Design review: nanobody candidates against a Microgenomates group endonuclease

The target is an endonuclease from the Microgenomates group.

Target sequence: MFYTYILIGVKCPKTYVGHTNDWERRLLKHNSGYGVFTKRYGPWKIIHKEEFLTEKESIKREKYFKSAAGRRWMKKNLFENARVAER

Starting nanobody, numbered sequentially along the chain: QVQLVESGGGLVQAGDSLTLSCAASGRTSSTVAMGWFRQHPGKEREFVASIIWRLGITYYADSVKGRFTISRDDVKNMVYLQMNSLKPEDTAVYYCAATEGMDGYDDPNKYDYWGQGTQVTVSS

Structure prediction before any mutation:
């Protein structure tokens, strides 16, 4: 299984979008200060996660969330009166 | 469209507590976050605290962490700032603000709607 995920900073008002094949290990790395951006603005809380059968699909969804259209989707579905169930 | 009215300011002694309230009449689903900012005489507005309405996630300026708590009441469309262990340095006009933006919750330039402000004066 592959995952596309969205994090929000607990101390800093930042969002982070990524993909992984091991969600639990990846979250630990972000919160332990691994990586330049995620160390600088951590710790992090998950606000959205989606599953995919292939890495290619998870990467495509990650690129979408990083686009202007994807940011509009996140606002409507995660921050406003969104009806999106967590995946 | 959203109208913000602050209340609860006043004169208190150092070490005292005070609760500010913000009535957010006309708040809509497009309001993402609300926050408190303050302005010292002759200074720019500075960030105090913010809350993402739907998620309940809160952010604080370093100078108020551990002393101030932001909260909201979804039913009453109210935002509160509980201020404990007040210091003379906390003396300022406090503003409630709201944004439809998804980032920059600590940046006054990202907020679209502002209240009139309420004075907080902390004497030594």
């Amino acid at each position: 299984m592959f995952y596309t995920y969205i994090l929000i900073g607990v101390k800093c008002p930042k969002t982070y979008v990524g993909h992984t094949n091991d969600w639990e290990r990846r979250l630990l790395k972000h919160n332990s200060g691994y990586g330049v951006f995620t160390k600088r603005y951590g710790p992090w809380k998950i606000i959205h996660k989606e599953e995919f059968l292939t890495e290619k699909e998870s990467i495509k969804r990650e690129k979408y969330f990083k686009s202007a259209a994807g940011r509009r989707w996140m606002k409507k579905n995660l921050f406003e009166n969104a009806r999106v169930a967590e995946r | 469209q959203v109208q913000l009215v602050e209340s609860g300011g006043g004169l208190v002694q150092a070490g005292d507590s005070l609760t500010l309230s913000c009535a957010a009449s006309g708040r809509t689903s497009s309001t993402v976050a609300m926050g408190w900012f303050r302005q010292h005489p002759g200074k720019e507005r500075e960030f105090v605290a913010s809350i993402i309405w739907r998620l309940g996630i809160t952010y604080y300026a370093d100078s108020v962490k551990g002393r101030f708590t932001i909260s909201r009441d979804d039913v009453k469309n109210m935002v509160y700032l509980q201020m404990n262990s007040l210091k003379p340095e906390d003396t300022a006009v406090y503003y409630c603000a709201a944004t439809e933006g998804m980032d920059g919750y600590d940046d006054p330039n990202k907020y679209d709607y502002w209240g009139q402000g309420t004075q907080v004066t902390v004497s030594s």

All structures and outcomes here are computed predictions, and none has been checked by experiment.

1. The first candidate carried two edits to the starting nanobody, serine 30 to glutamine and tyrosine 105 to arginine. Ser30, in CDR1, only grazed the target's Lys75 and Glu80; Tyr105, in CDR3, lay against its Pro13. Under this pair, predicted affinity for the target held about steady, so the starting nanobody remained the working design. Gln30 settled on Glu80 and Arg105 kept to Pro13. Both original contacts were modest and survived in some form, which may be why little changed.

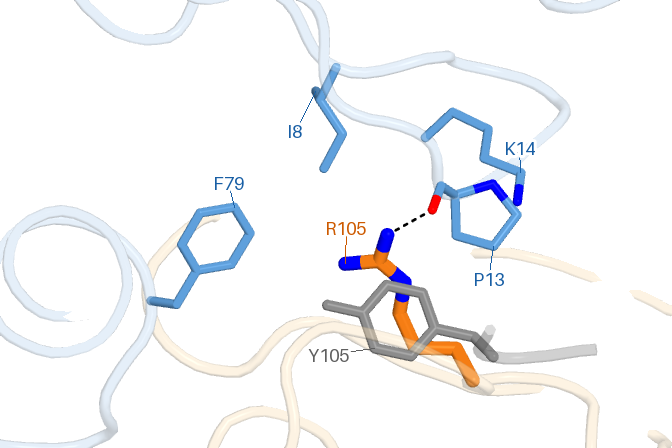
Tyrosine 105 to arginine, with the old side chain in gray, the new one in orange and target residues, including Pro13 and Lys14, in blue. Dashes in these pictures mark polar contacts in a single prediction; the text follows the consensus of the predictions, so the two can differ.

2. The next candidate made one edit, serine 29 to glycine, in CDR1. Ser29 sat at the rim, just reaching the target's Glu80 and Asn81. Once glycine was introduced, the binder was predicted to be neither appreciably tighter nor weaker, and the working design stood. Gly29 still skimmed the same residues, along with Val84 and Ala85. The serine side chain was probably contributing little there.

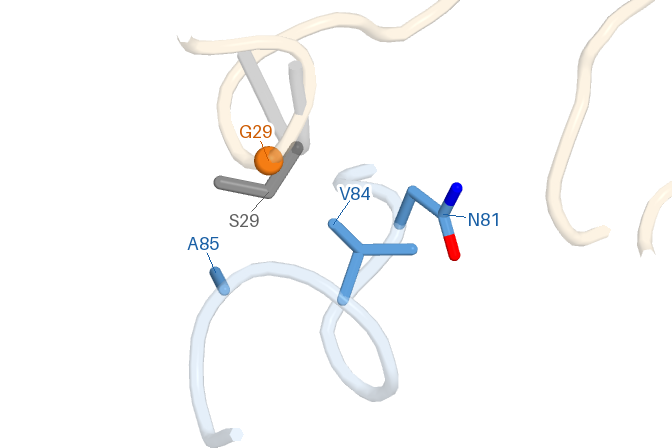
Serine 29 to glycine, near target residues Asn81, Val84 and Ala85.

3. This candidate combined leucine 55 to tyrosine, in CDR2, with methionine 102 to aspartate, in CDR3. Leu55 rested on the target's Ile47 and Phe79, while Met102 covered Arg71, Met74, Lys75 and Phe79. The pair was predicted to be a regression from the working design, which was kept. The model could not place the new side chains reliably, so no contacts explain the drop. A charged residue replacing a hydrophobic one near Met74 and Phe79 is a plausible cause, but the edits were not separated.

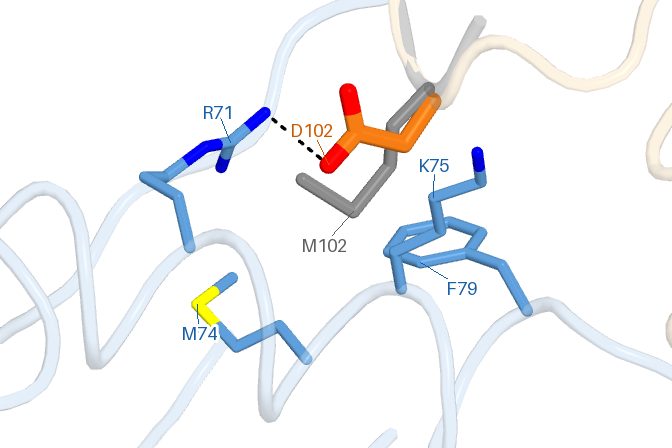
Methionine 102 to aspartate, facing target residues Arg71, Met74, Lys75 and Phe79.

4. Position 102 was then edited alone, methionine 102 to isoleucine, with Met102 still touching Arg71, Met74, Lys75 and Phe79 on the target. It was through this single edit that the binder was modified, and its predicted affinity rose. The isoleucine version became the working design. Ile102 touched the same four residues, so the contacts do not explain the gain; they show only that a hydrophobic side chain was retained.

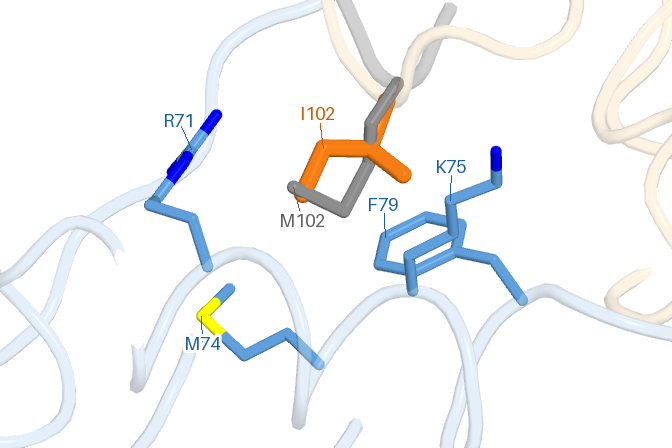
Methionine 102 to isoleucine, with target residues Arg71, Met74, Lys75 and Phe79.

5. Two more CDR3 edits followed: aspartate 103 to glutamate and tyrosine 105 to serine. Asp103 formed a salt bridge with the target's Arg71, and Tyr105 leaned on Pro13. According to the structural model, the pair increased binding to the target, and both edits were carried forward. Glu103 kept the salt bridge, hydrogen-bonded to both the side chain and backbone of Thr15, and touched Lys14. Ser105 merely grazed Pro13. The longer acid probably helped by reaching more of the target, though the edits were not tested apart.

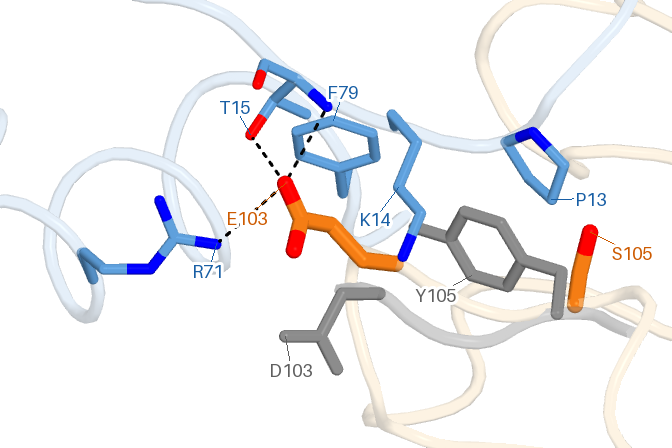
Aspartate 103 to glutamate and tyrosine 105 to serine, with target residues including Pro13, Lys14, Thr15 and Arg71.

6. Four edits came together: arginine 54 to asparagine, isoleucine 57 to methionine, glutamate 100 to glutamine and glycine 104 to asparagine. Arg54 hydrogen-bonded to the target backbone at Asn77 and Glu80 and covered Leu78 and Phe79; Ile57 met Ile8. Glu100 held Lys75 through a backbone hydrogen bond and a salt bridge, and Gly104 paired backbone to backbone with Pro13. Under these edits, predicted affinity went up, and all four were carried forward. Asn54 bonded to the backbone of Phe79 and Glu80, Met57 stayed on Ile8, and Gln100 kept only its backbone bond. Asn104 kept its pairing and added a hydrogen bond to Lys14. That extra polar contact may have helped, but credit cannot be divided among the four.

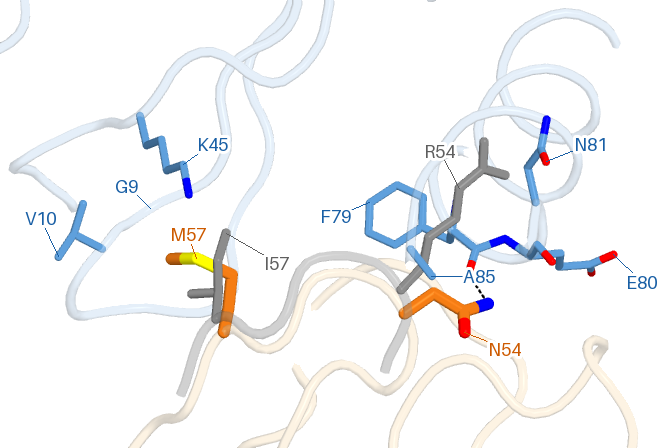
Arginine 54 to asparagine and isoleucine 57 to methionine, with target residues including Phe79, Glu80 and Lys45.

7. The single edit here was tryptophan 53 to valine, in CDR2, where Trp53 had no lasting contact with the target. Once valine was introduced, the binder was predicted to be about as tight as before, and the working design was unchanged. Val53 found no lasting contact either. Nearby, Gln100 exchanged its backbone bond to Lys75 for a side-chain one. A side chain that does not engage the target can plausibly be trimmed at little cost.

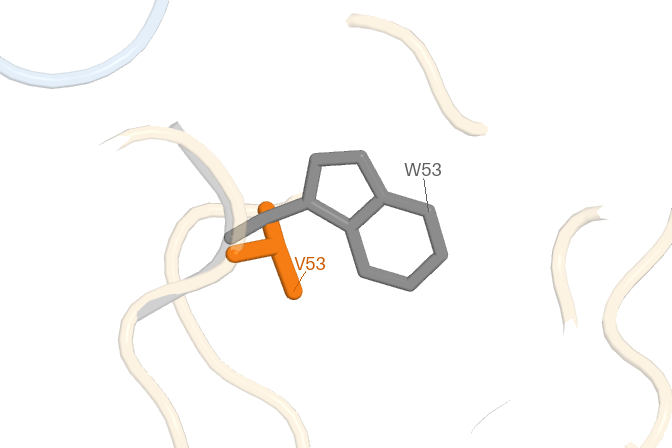
Tryptophan 53 to valine, with no target residue close enough to be drawn.

8. This candidate changed tyrosine 59 to glutamine, isoleucine 102 to tryptophan, glutamate 103 to tyrosine and serine 105 to tryptophan. Tyr59 covered the target's Val10, Lys11, Cys12 and Pro13 and hydrogen-bonded to the Gly9 backbone. Ile102 sat on Met74, Lys75 and Phe79, Glu103 held Thr15 and Arg71, and Ser105 brushed Pro13. The prediction was a large regression from the working design, which was retained. None of the new side chains was placed with confidence. Losing the acid opposite Arg71 may have contributed, but no edit can be singled out.

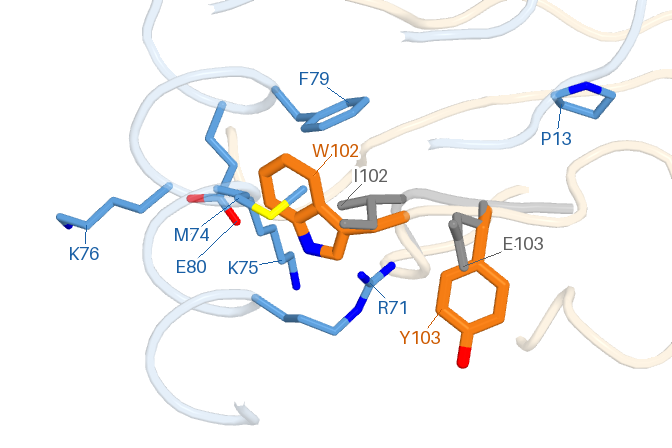
Isoleucine 102 to tryptophan and glutamate 103 to tyrosine, laid onto the earlier pose, with target residues including Arg71, Met74 and Phe79.

9. The edits were asparagine 54 to glutamine, tyrosine 59 to phenylalanine, asparagine 104 to isoleucine and aspartate 106 to isoleucine. Asn54 bonded to the backbone of Phe79 and Glu80, Tyr59 to that of Gly9, and Asn104 to Pro13 and Lys14; Asp106 lay on Pro13. It was through this set that the binder was modified, and its predicted affinity fell far, leaving the working design in place. Gln54 touched only Phe79, Phe59 kept its packing without the hydrogen bond, Ile104 moved onto Pro13 and Phe79, and Ile106 made no lasting contact. Glu103 also lost its bonds to Thr15. The shared theme is lost polar contacts, with the individual shares unknown.

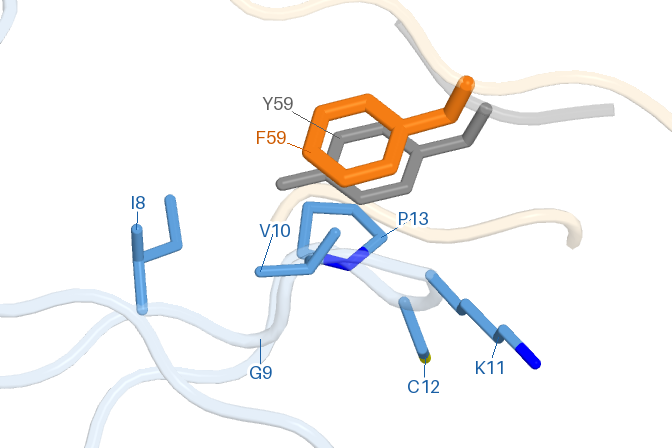
Tyrosine 59 to phenylalanine, with target residues including Gly9, Val10, Lys11, Cys12 and Pro13.

10. Here serine 30 became arginine, leucine 55 methionine, threonine 58 proline and glutamate 103 leucine. Ser30 and Thr58 had only marginal contacts, with Lys75 and Glu80 and with Val10 respectively; Leu55 sat on Phe79, and Glu103 held Thr15 and Arg71. According to the structural model, this set greatly decreased binding to the target, and the working design was kept. The new side chains had no dependable placement. Leucine cannot pair with Arg71 as an acid does, a likely but unisolated part of the loss.

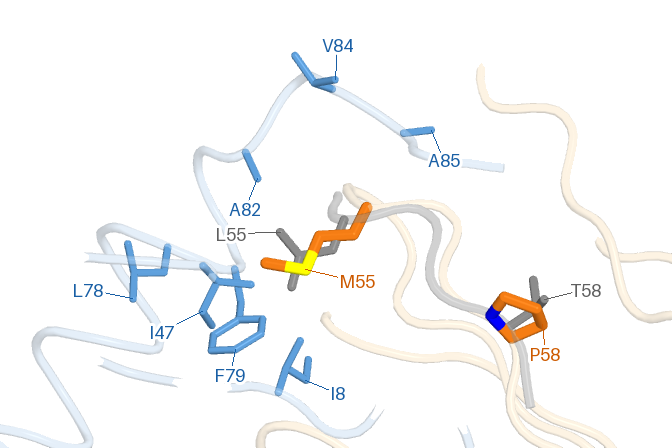
Leucine 55 to methionine and threonine 58 to proline, with target residues including Ile8, Ile47 and Phe79.

11. Serine 29 became arginine, valine 32 isoleucine, leucine 55 methionine and serine 105 glycine. Ser29 touched the target's Glu80, Val32 covered Lys75 and Phe79, Leu55 met Phe79, and Ser105 grazed Pro13. Under these edits, predicted affinity went down, and the working design stayed. Yet every old contact persisted, and Met55 added Ile47 and Leu78. The contacts do not explain the result.

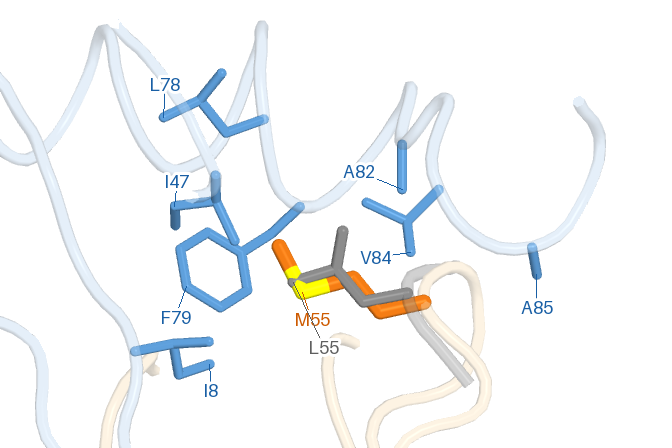
Leucine 55 to methionine, with target residues including Ile47, Leu78 and Phe79.

12. This set was valine 32 to isoleucine, isoleucine 52 to leucine, isoleucine 102 to alanine and aspartate 106 to serine. Val32, Ile52 and Ile102 all met Phe79, the first and last also touching Lys75 and Ile102 reaching Met74; Asp106 lay on Pro13. Once these edits were introduced, the binder was predicted to be far weaker, so none was carried forward. Ile32 added Glu80, but Leu52 and Ser106 barely held on, and Ala102 kept only Phe79. Alanine's small size probably left part of the hydrophobic surface uncovered, though four edits changed at once.

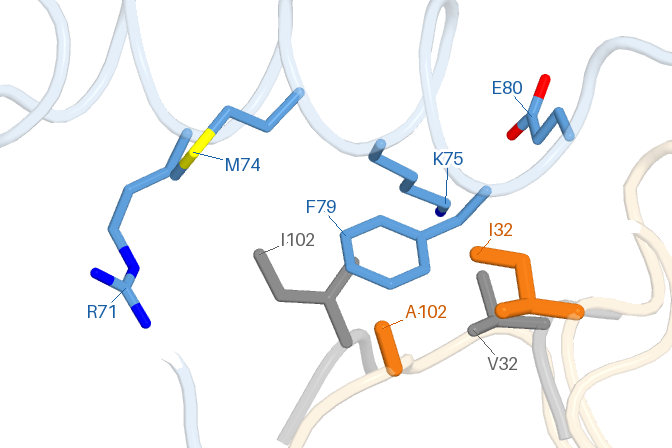
Isoleucine 102 to alanine and valine 32 to isoleucine, with target residues including Met74, Lys75 and Phe79.

13. The edits were valine 32 to asparagine, isoleucine 102 to alanine, glutamate 103 to serine and serine 105 to alanine. In the working design, Val32 and Ile102 covered Lys75 and Phe79, Glu103 held Thr15 and Arg71, and Ser105 skimmed Pro13. The prediction was again a large regression, and the working design stood. The whole pose shifted. Asn32 gained a hydrogen bond to the Asn81 backbone and Ala105 rested on Pro13, but Ala102 kept only Phe79 and Ser103 only a bond to Thr15. Loss of charge and bulk in CDR3 likely outweighed the gains.

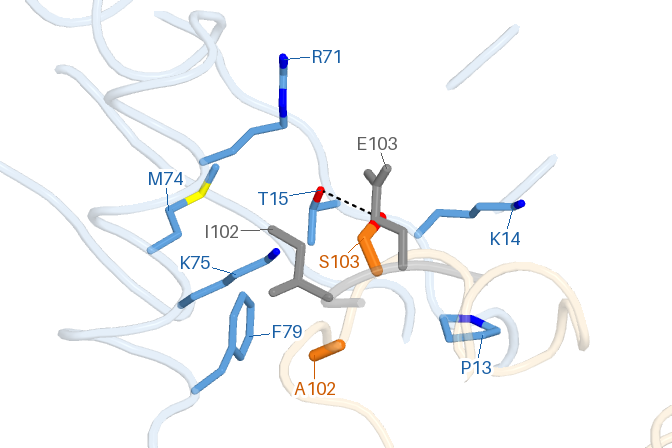
Glutamate 103 to serine and isoleucine 102 to alanine, with target residues including Thr15, Arg71 and Phe79.

14. Aspartate 106 to isoleucine was tried alone; Asp106 lay against the target's Pro13. It was through this one edit that the binder was modified, and its predicted affinity fell steeply. The working design kept its aspartate. Ile106 had no lasting contact, and Asn104 lost its backbone pairing with Pro13. A greasy side chain seems a poor replacement for a charged one here.

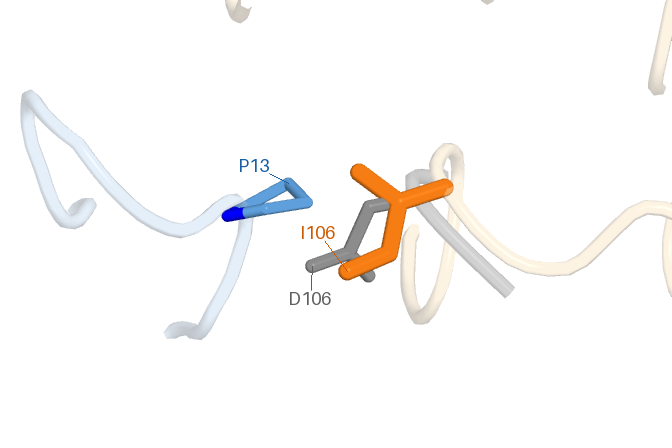
Aspartate 106 to isoleucine, beside target residue Pro13.

15. Serine 29 to asparagine was paired with aspartate 106 to leucine. Ser29 touched Glu80 and Asp106 touched Pro13. According to the structural model, the pair decreased binding to the target, and the working design was unchanged. Both new residues held the old contacts, but Glu103 lost its contacts with Thr15. That loss may account for the decline, with the two edits unseparated.

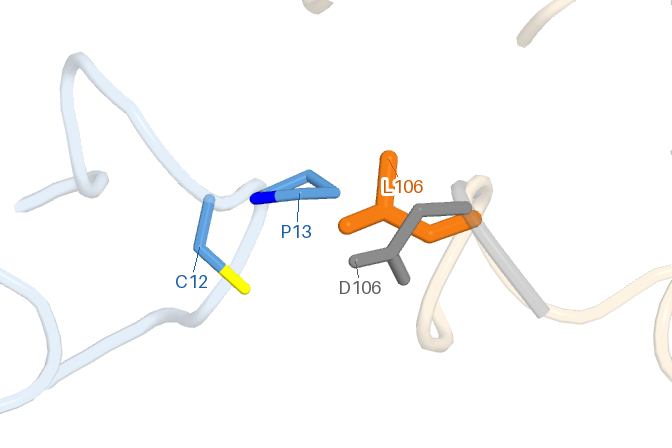
Aspartate 106 to leucine, with target residues Cys12 and Pro13.

16. Serine 29 became asparagine, leucine 55 phenylalanine, serine 105 aspartate and aspartate 106 glutamate. The original residues touched, in order, Glu80, Phe79, Pro13 (lightly) and Pro13. Under this set, predicted affinity went down sharply, and the working design remained. Phe55 spread over Ile47, Leu78 and Phe79, but Glu106 lost Pro13, and Asn54 exchanged its bonds at Phe79 and Glu80 for one at the Leu78 backbone. Added aromatic contact evidently did not compensate; retaining a negative charge at 106 was not enough either.

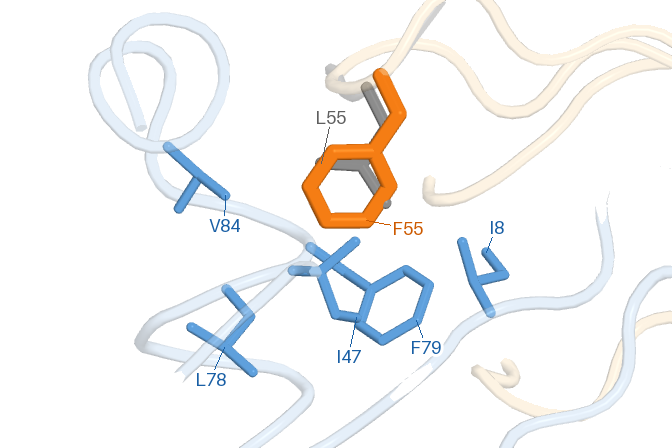
Leucine 55 to phenylalanine, with target residues including Ile47, Leu78 and Phe79.

17. One edit was made, isoleucine 102 to tyrosine, where Ile102 covered Met74, Lys75 and Phe79. Once tyrosine was introduced, the binder was predicted to be neither clearly tighter nor weaker, and the working design kept its isoleucine. Tyr102 held those contacts and added Thr15, while Glu103 lost its salt bridge with Arg71. The gain and the loss may roughly cancel.

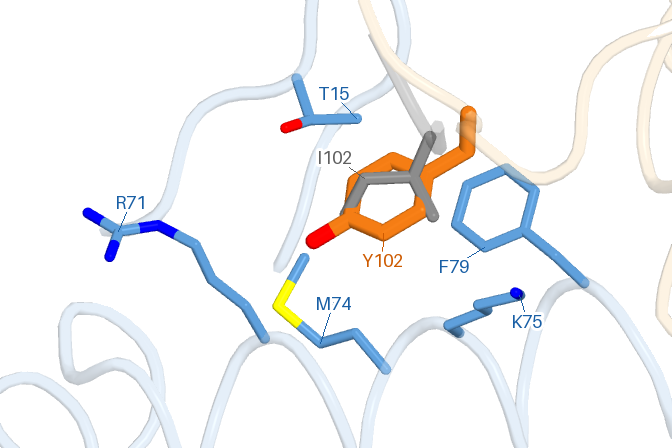
Isoleucine 102 to tyrosine, with target residues including Thr15, Met74, Lys75 and Phe79.

18. Glutamate 103 to proline was also made alone, replacing the side chain that bonded to Thr15 and paired with Arg71. The prediction was a large regression from the working design, which was kept. Pro103 touched only Phe79, and Asp106 lost Pro13. Proline has neither the charge nor the polar side chain to replace what glutamate did.

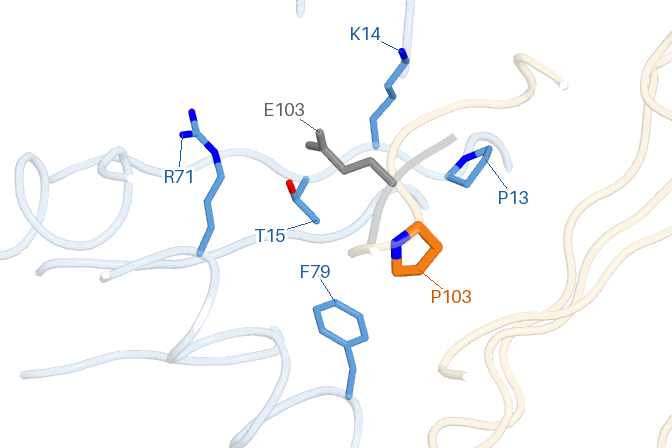
Glutamate 103 to proline, with target residues including Thr15, Arg71 and Phe79.

The overall best was therefore the design set by candidate 6, predicted to bind far better than the starting nanobody, with moderate confidence in its interface.

Final sequence: QVQLVESGGGLVQAGDSLTLSCAASGRTSSTVAMGWFRQHPGKEREFVASIIWNLGMTYYADSVKGRFTISRDDVKNMVYLQMNSLKPEDTAVYYCAATQGIENSDDPNKYDYWGQGTQVTVSS

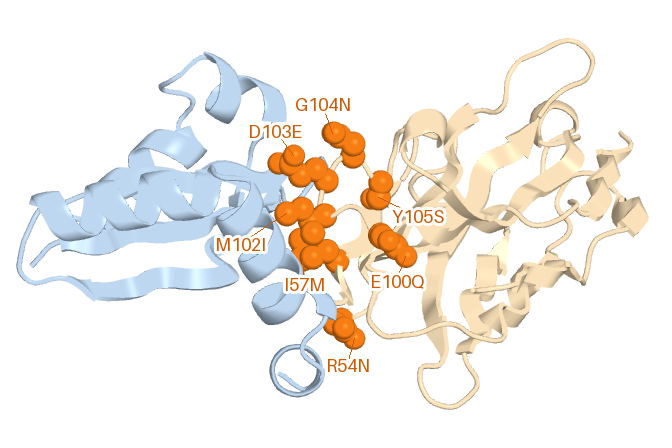
The whole final complex, target in pale blue and binder in pale orange, with side chains that differ from the start shown as orange spheres.

What this target wants from a binder, as the predictions favor it, is a polar CDR3 grip beside a hydrophobic patch. Position 103 favors glutamate, which reaches Thr15 and Arg71; proline alone was costly, and tyrosine, leucine and serine appeared only in sets that failed badly. Position 106 favors aspartate against Pro13: isoleucine alone was costly, and leucine, serine and glutamate all sat in declining sets. Position 102 wants a sizeable hydrophobic or aromatic side chain over Met74, Lys75 and Phe79. Isoleucine beat methionine, tyrosine matched isoleucine, and alanine, aspartate and tryptophan came only with losing sets.

The rest is less certain, because the edits were grouped. Asparagine suits 54, bonding to the backbone at Phe79 and Glu80, and 104, where it meets Pro13 and Lys14. Tyr59 is best kept for its broad contact around Val10 to Pro13 and its bond to Gly9. Val32, Ile52 and Leu55 are sensible to leave on Phe79, since no set replacing them improved. Position 53 looks free to vary. Above all, avoid removing the acid at 103 or putting isoleucine at 106, and do not count added contacts as added affinity.